The surface this binder covers is a stretch of helices and loops on a bacterial DNA-binding helix-turn-helix protein, where hydrophobic side chains lie among charged ones. The binder is a 67-residue minibinder with three helices. Nothing here was measured: every structure and every effect on binding comes from a prediction.

Target sequence: MLAHMKTQITDGLTEISLTVPTEMASKICDAISSLLQLADIRPVNEEGDKLYTIDEVFPDANPGMALRGLRAREEITQKQLAAVLGIQQTRVSEMENGVRPISVDMAKRIGKAYNISYKAFL

Starting binder: SDEDEDFFYILLFELLQAAEEEGSDDDDEPFVSLKTLERFAERLEENGFEEAASEIRRFLESVKKDD

In silico complex, binder last:
Amino acid sequence: MLAHMKTQITDGLTEISLTVPTEMASKICDAISSLLQLADIRPVNEEGDKLYTIDEVFPDANPGMALRGLRAREEITQKQLAAVLGIQQTRVSEMENGVRPISVDMAKRIGKAYNISYKAFL
Amino acid sequence: SDEDEDFFYILLFELLQAAEEEGSDDDDEPFVSLKTLERFAERLEENGFEEAASEIRRFLESVKKDD
């Protein structure tokens, strides 16, 4: 057993680590490349449907648009949203305009406040 | 009008809420399937956002041809 495989599931991805004899590395890499090519190198859901990022569909999109949509649905102002989040209104404005990124921590706070998926803001 | 613009962003937000996960990591970006995009295009068409719907339809056609 000169080969070893480990799997770590993190970040919506599975990290697959292989330890192989050096003389076999090229053949293993070629086989893996063929598998990735067959799979079209696309993430798929459990049903096997190919998945695409929002940026692939909408090159000009930014996470601030999701925040704008939340405010529109909730019928609240930037000031009201800022109050819910305990932050300055200018920070909300900057996030909606794409000037300020929405951190994962901030996305989670918004998602928790409105009981929605935080991934909309990533 | 402002009301039409707000409704477009509501539809976009609904699309993003339907986004799928590829794992459990906190910083994973949202993903959407072709089925979800088809539904989104239908919603856009039903609500008069024909130009945006046409853009989605062109994307759908482009990726189906690459299969």

At the outset, the binder's first helix lies along the target's Met65 to Arg73 and reaches Ile116 and Ala120. The following loop runs beside target Leu51 to Ile54, and the other helices cover target Tyr52, Val57 and Phe58. Each mutant is a set of binder substitutions made on the parent, the best design so far.

If p.Glu5Trp and p.Phe31Glu are introduced, the predicted verdict is weaker binding. In the first helix, tryptophan gives up the salt bridge from Glu5 to target Arg68 and finds no lasting partner. In the loop, glutamate still lies against target Leu51, Tyr52 and Thr53 but misses Pro43, which the phenyl ring reached. Either loss could matter.

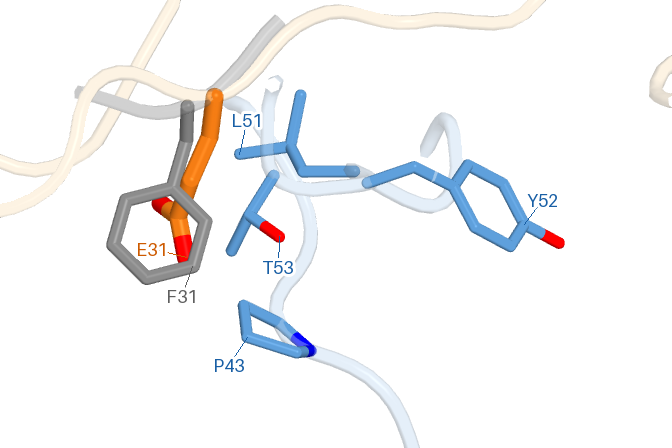
Binder p.Phe31Glu near target Pro43, Leu51, Tyr52 and Thr53, with the old side chain gray, the new one orange and target residues blue. Throughout, dashed lines are the polar contacts of just the one model drawn; the text counts only contacts that most of the models share.

The mutant with p.Leu16Lys and p.Asp26Arg is also a weaker predicted binder than its parent. Leu16, in the first helix, nestles against target Ile54, Ala66 and Ala120. Lysine loses Ala66 and adds a hydrogen bond to the Ala120 backbone, which may be poor payment for putting a charge among nonpolar groups. Arg26, in the loop, has no consistent contact.

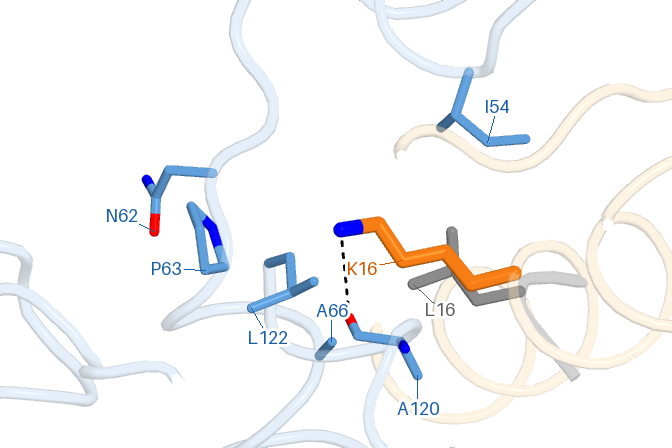
Binder p.Leu16Lys with target Ile54, Ala66 and Ala120.

Introduced together, p.Asp6Val, p.Asp28Asn and p.Glu29Asp give a much lower modelled affinity. Valine cannot keep the first helix's salt bridge from Asp6 to target Arg68, and only grazes the surface. In the loop, Asn28 makes a backbone hydrogen bond to target Lys119. Asp29 pairs with that lysine too, but leaves target Thr53 and comes near the like charge of target Asp55. The new bonds apparently do not offset the losses.

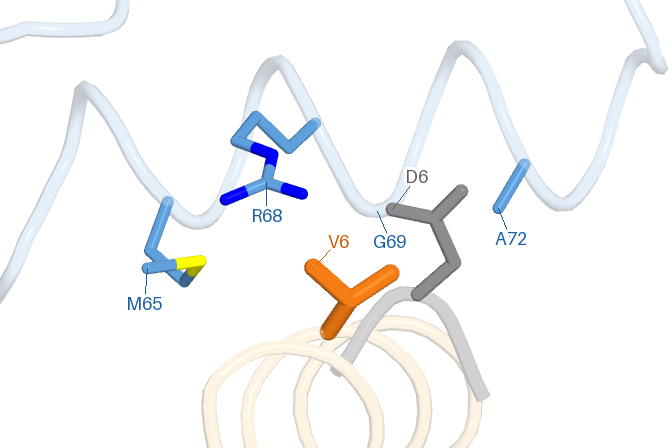
Binder p.Asp6Val with target Met65, Arg68, Gly69 and Ala72, the old binder overlaid on the new pose.

The combination of p.Tyr9Asn, p.Phe31Met and p.Glu55Gln strengthens predicted binding. Asn9, in the first helix, keeps tyrosine's contacts with target Met65 and Arg68, and flexible, nonpolar Met31 covers the same patch as phenylalanine, Pro43 included. In the third helix, where Glu55 had no firm partner, glutamine hydrogen-bonds to the backbone of target Val57 and rests against Phe58. An amide can donate that bond and a carboxylate cannot, though this mutant does not isolate the cause. It becomes the parent.

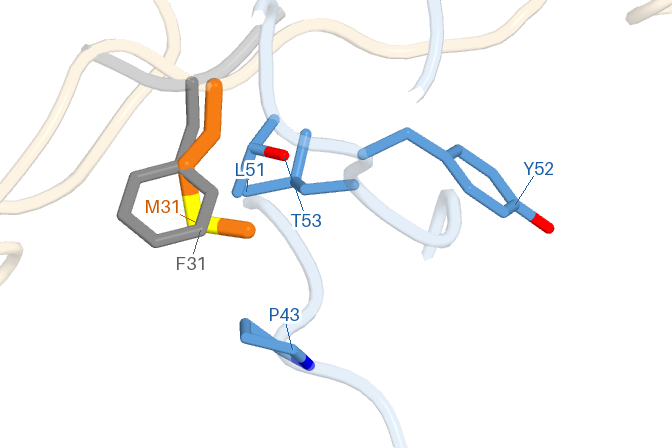
Binder p.Phe31Met with target Pro43, Leu51, Tyr52 and Thr53.

For p.Asp27Ser, p.Ala52Glu and p.Asp67Gly, predicted affinity stays about level, and the parent is kept. Loop residue 27 bonds to target Lys119 through its backbone, which serine does as well as aspartate. Residue 52, in the third helix, just brushes target Phe58 either way. Glycine at the binder's end removes both a salt bridge to target Lys50 and a close approach to the like charge of target Asp40, effects that may cancel.

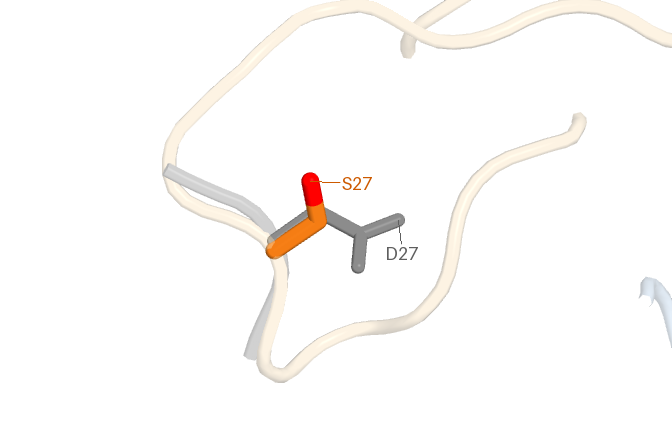
Binder p.Asp27Ser, with no target residue near enough to draw.

Should p.Phe13Ser, p.Pro30Ala and p.Asp67Gly be made, recognition of the target is expected to deteriorate sharply. Phe13 projects from the first helix into a site formed by target Gly69, Leu70, Arg73, Ile116 and Phe121, and small, polar serine leaves it empty. Ala30 also loses the loop's backbone hydrogen bond to target Ile54. Since Gly67 appeared in the previous, neutral mutant, the vacated site is the likeliest explanation.

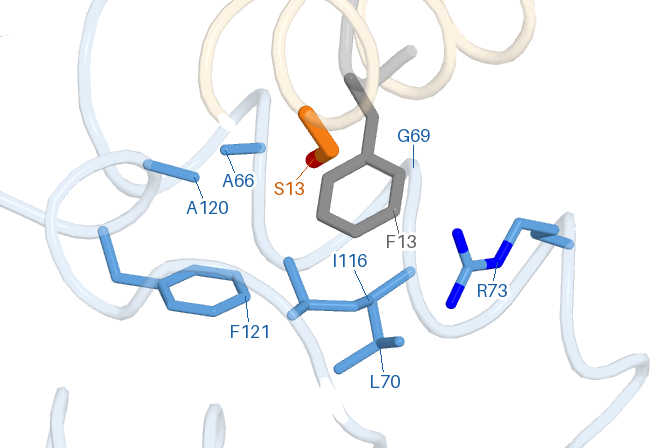
Binder p.Phe13Ser with target Gly69, Leu70, Arg73, Ile116 and Phe121.

If p.Pro30Glu and p.Ala52Leu go in, the computed verdict is impairment. Glu30 preserves the backbone bond to target Ile54, although it lacks proline's rigidity. Leu52 loses alanine's light touch on target Phe58, and nearby binder Gln55 lets go of target Val57 and Phe58. That disturbance of the third helix may outweigh the new contacts along the first.

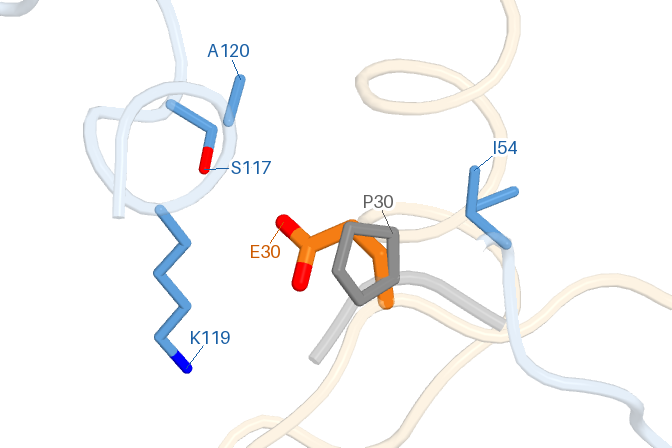
Binder p.Pro30Glu with target Ile54, Ser117, Lys119 and Ala120.

The mutant carrying p.Asn9Val and p.Gly23Trp is predicted to bind far more weakly than the parent. Val9 keeps target Arg68 but trades Met65 for Gly69, and neighbouring binder residues lose contacts. Trp23 reaches target Pro43 and Leu51, where glycine only skimmed Leu51. A beta-branched residue may suit the helix poorly, or the loop may need glycine's flexibility.

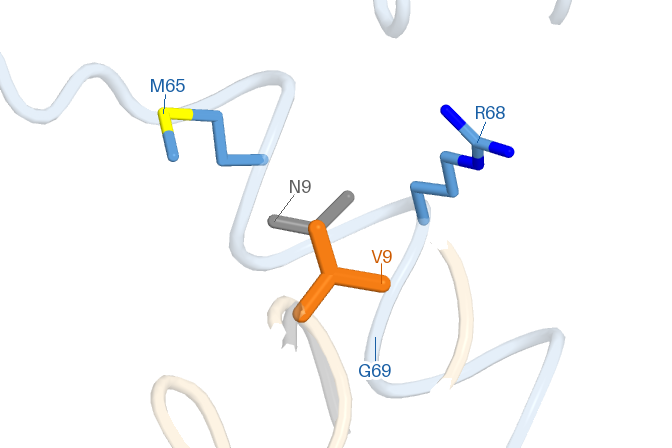
Binder p.Asn9Val with target Met65, Arg68 and Gly69.

Introduced into the parent, p.Phe13Leu, p.Gln17Leu and p.Ala52Pro leave the modelled affinity roughly conserved, and they are not carried forward. Leu13 touches less than the ring did but retains target Leu70 and Phe121. Leu17, a helical turn along, exchanges a hydrogen bond to the target Ser117 backbone for contact with Ile116, while Pro52 settles against target Phe58. Position 13 seems able to do without an aromatic ring.

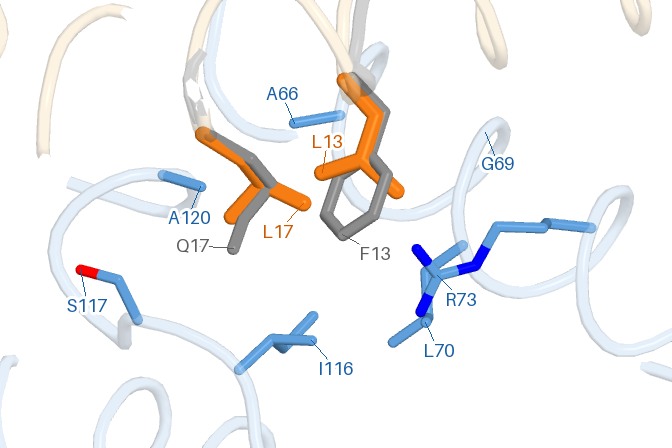
Binder p.Phe13Leu and p.Gln17Leu with target Leu70, Arg73, Ile116 and Ser117.

Pairing p.Phe13Leu with p.Asp26Arg strengthens predicted binding, and this mutant becomes the parent. Leu13 now sits against target Leu70 and Ile116. Binder Gln17 switches its hydrogen bond from target Ser117 to Arg73, perhaps using room the ring vacated, and binder Ser24 gains a backbone bond to target Lys119. Residue 26 has no stable contact before or after, though arginine makes an acidic loop less negative. Neither substitution is tested alone, so the credit is shared.

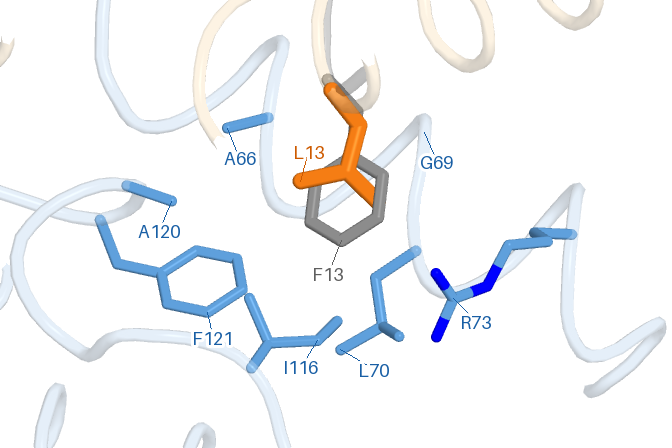
Binder p.Phe13Leu with target Leu70, Arg73, Ile116 and Phe121.

With p.Leu16Lys and p.Asp27Ala, predicted affinity goes down. Lys16 keeps leucine's contacts with target Ile54 and Ala120 and again bonds to the Ala120 backbone. Ala27 gains a backbone bond to target Lys119, but binder Ser24 loses its own, and binder Glu20 loses a hydrogen bond to target Ser117. The cost of partly burying a charge is again a plausible cause.

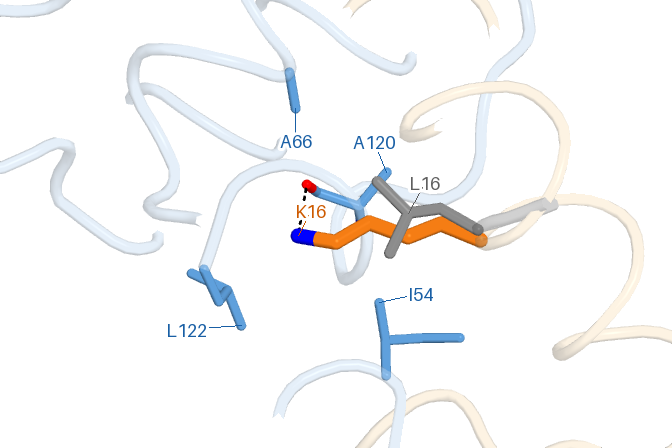
Binder p.Leu16Lys with target Ile54, Ala66, Ala120 and Leu122.

Should p.Leu16Lys be made with p.Asp25Gly, recognition is expected to worsen. Lysine swaps target Ile54 for Ala66 and keeps Ala120, bonding to its backbone. Loop residue 25 has no persistent contact in either form, but binder Ser24 again releases target Lys119. Lys16 has now fared worse with three different companions, which suggests that this site prefers a nonpolar side chain.

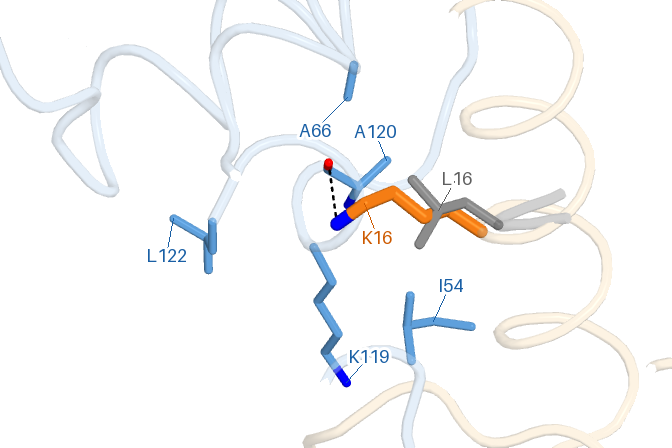
Binder p.Leu16Lys with target Ile54, Ala66, Lys119 and Ala120.

If p.Glu5Tyr, p.Asp27Asn and p.Met31Val are introduced, the prediction is for poorer binding. Tyr5 leans on target Arg68, which glutamate only grazed in this parent, and Asn27 drifts from target Lys119 toward target Ser33. Val31 holds target Leu51 to Thr53 but falls short of Pro43. Glutamate missed the same residue, so reach may matter here.

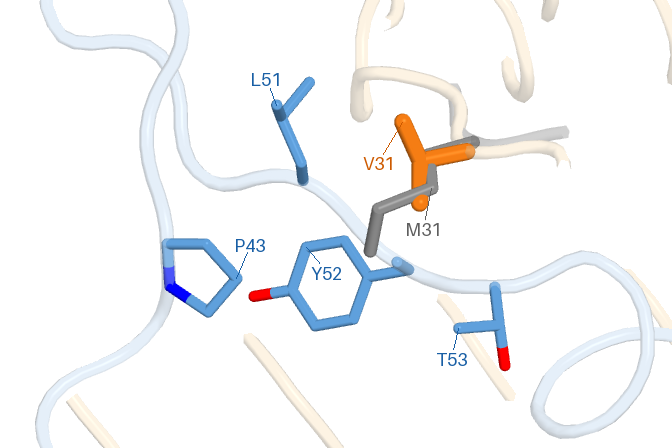
Binder p.Met31Val with target Pro43, Leu51, Tyr52 and Thr53.

The mutant with p.Gln17Val, p.Asp28Phe and p.Val32Met is a weaker modelled binder than the parent. Val17 cannot hydrogen-bond to target Arg73 and hardly reaches Ile116. Phe28 finds target Cys29, while Met32, in the loop, keeps valine's backbone bond to target Tyr52 and its contact with Ile54. Binder Glu20 and Glu22 lose hydrogen bonds to target Ser117 and Asn45, so a loosening of the first helix's grip may be responsible.

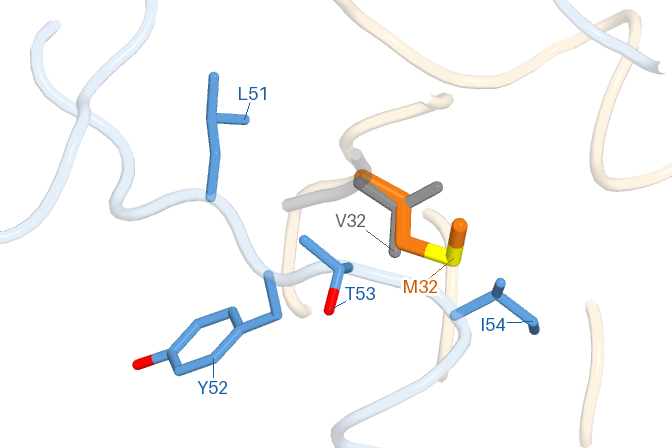
Binder p.Val32Met with target Leu51, Tyr52, Thr53 and Ile54.

Made together, p.Leu15Lys and p.Leu37Ala severely compromise predicted affinity. Leu15 in the first helix meets target Ile54, and Leu37 in the second meets target Val57. Their replacements, one charged and one short, make only glancing contact. Both leucines probably help seal this hydrophobic patch, and they may support the binder's own fold too.

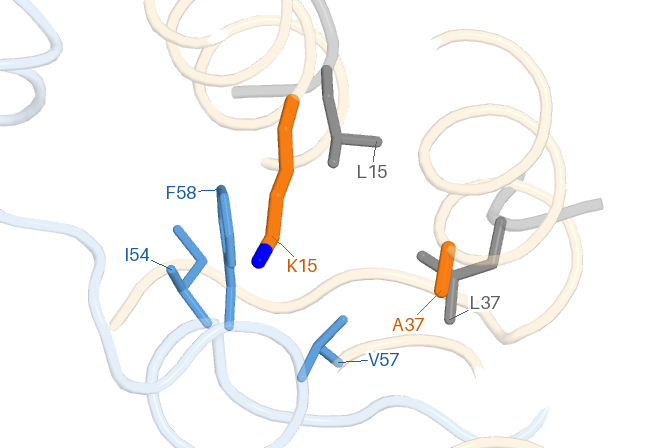
Binder p.Leu15Lys and p.Leu37Ala with target Ile54, Val57 and Phe58.

The set p.Glu5Tyr, p.Gln17Arg and p.Asp27Asn weakens predicted binding. Tyr5 stays marginal, and Asn27 gains a backbone bond to target Lys119 as binder Ser24 loses one. Arg17 replaces glutamine's hydrogen bond to target Arg73 with a nearby positive charge. Repulsion is a reasonable inference, although the other two substitutions also appeared in an earlier weaker mutant.

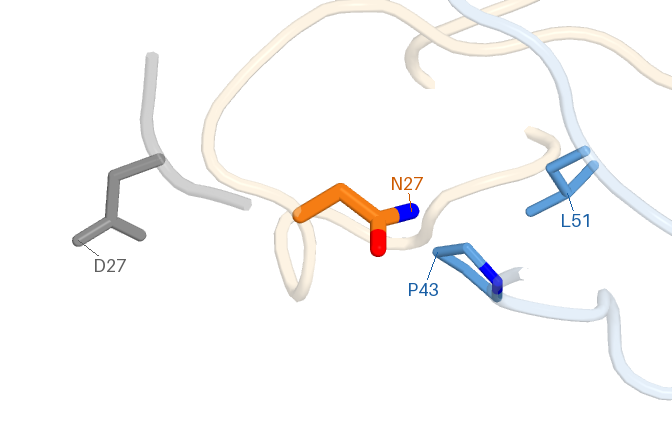
Binder p.Asp27Asn with target Pro43 and Leu51, the old binder overlaid on the new pose.

The best design overall carries p.Tyr9Asn, p.Phe13Leu, p.Asp26Arg, p.Phe31Met and p.Glu55Gln. It is predicted to bind far better than the starting binder, with a confidently modelled interface.

Final binder: SDEDEDFFNILLLELLQAAEEEGSDRDDEPMVSLKTLERFAERLEENGFEEAASQIRRFLESVKKDD

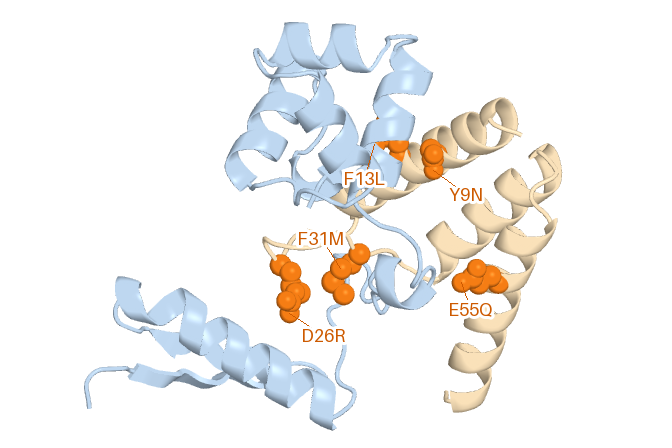
The final complex, with the target pale blue, the binder pale orange and side chains that differ from the start as orange spheres.

For this target, the predictions favor nonpolar side chains at the centre of the interface: binder Leu13 against target Leu70 and Ile116, Leu15 and Leu16 against Ile54, and Leu37 against Val57. Position 31 seems to need a hydrophobic side chain long enough to reach target Pro43. Binder Leu34, Phe40, Ile56, Phe59 and Val63 complete the cover over target Tyr52, Val57 and Phe58, though none was varied.

Around that centre, the predictions favor neutral amides, with binder Asn9 beside target Met65, Gln17 bonding to Arg73 and Gln55 to the Val57 backbone. The best design also keeps the backbone pairing between binder Val32 and target Tyr52. Since substitutions always came in groups, the warnings are inferences: avoid lysine at 15 or 16, very small residues at 13 or 37, a positive charge facing target Arg73, and valine at 6 or 9. An added contact is no guarantee of better predicted binding, especially when an existing one is lost along the way.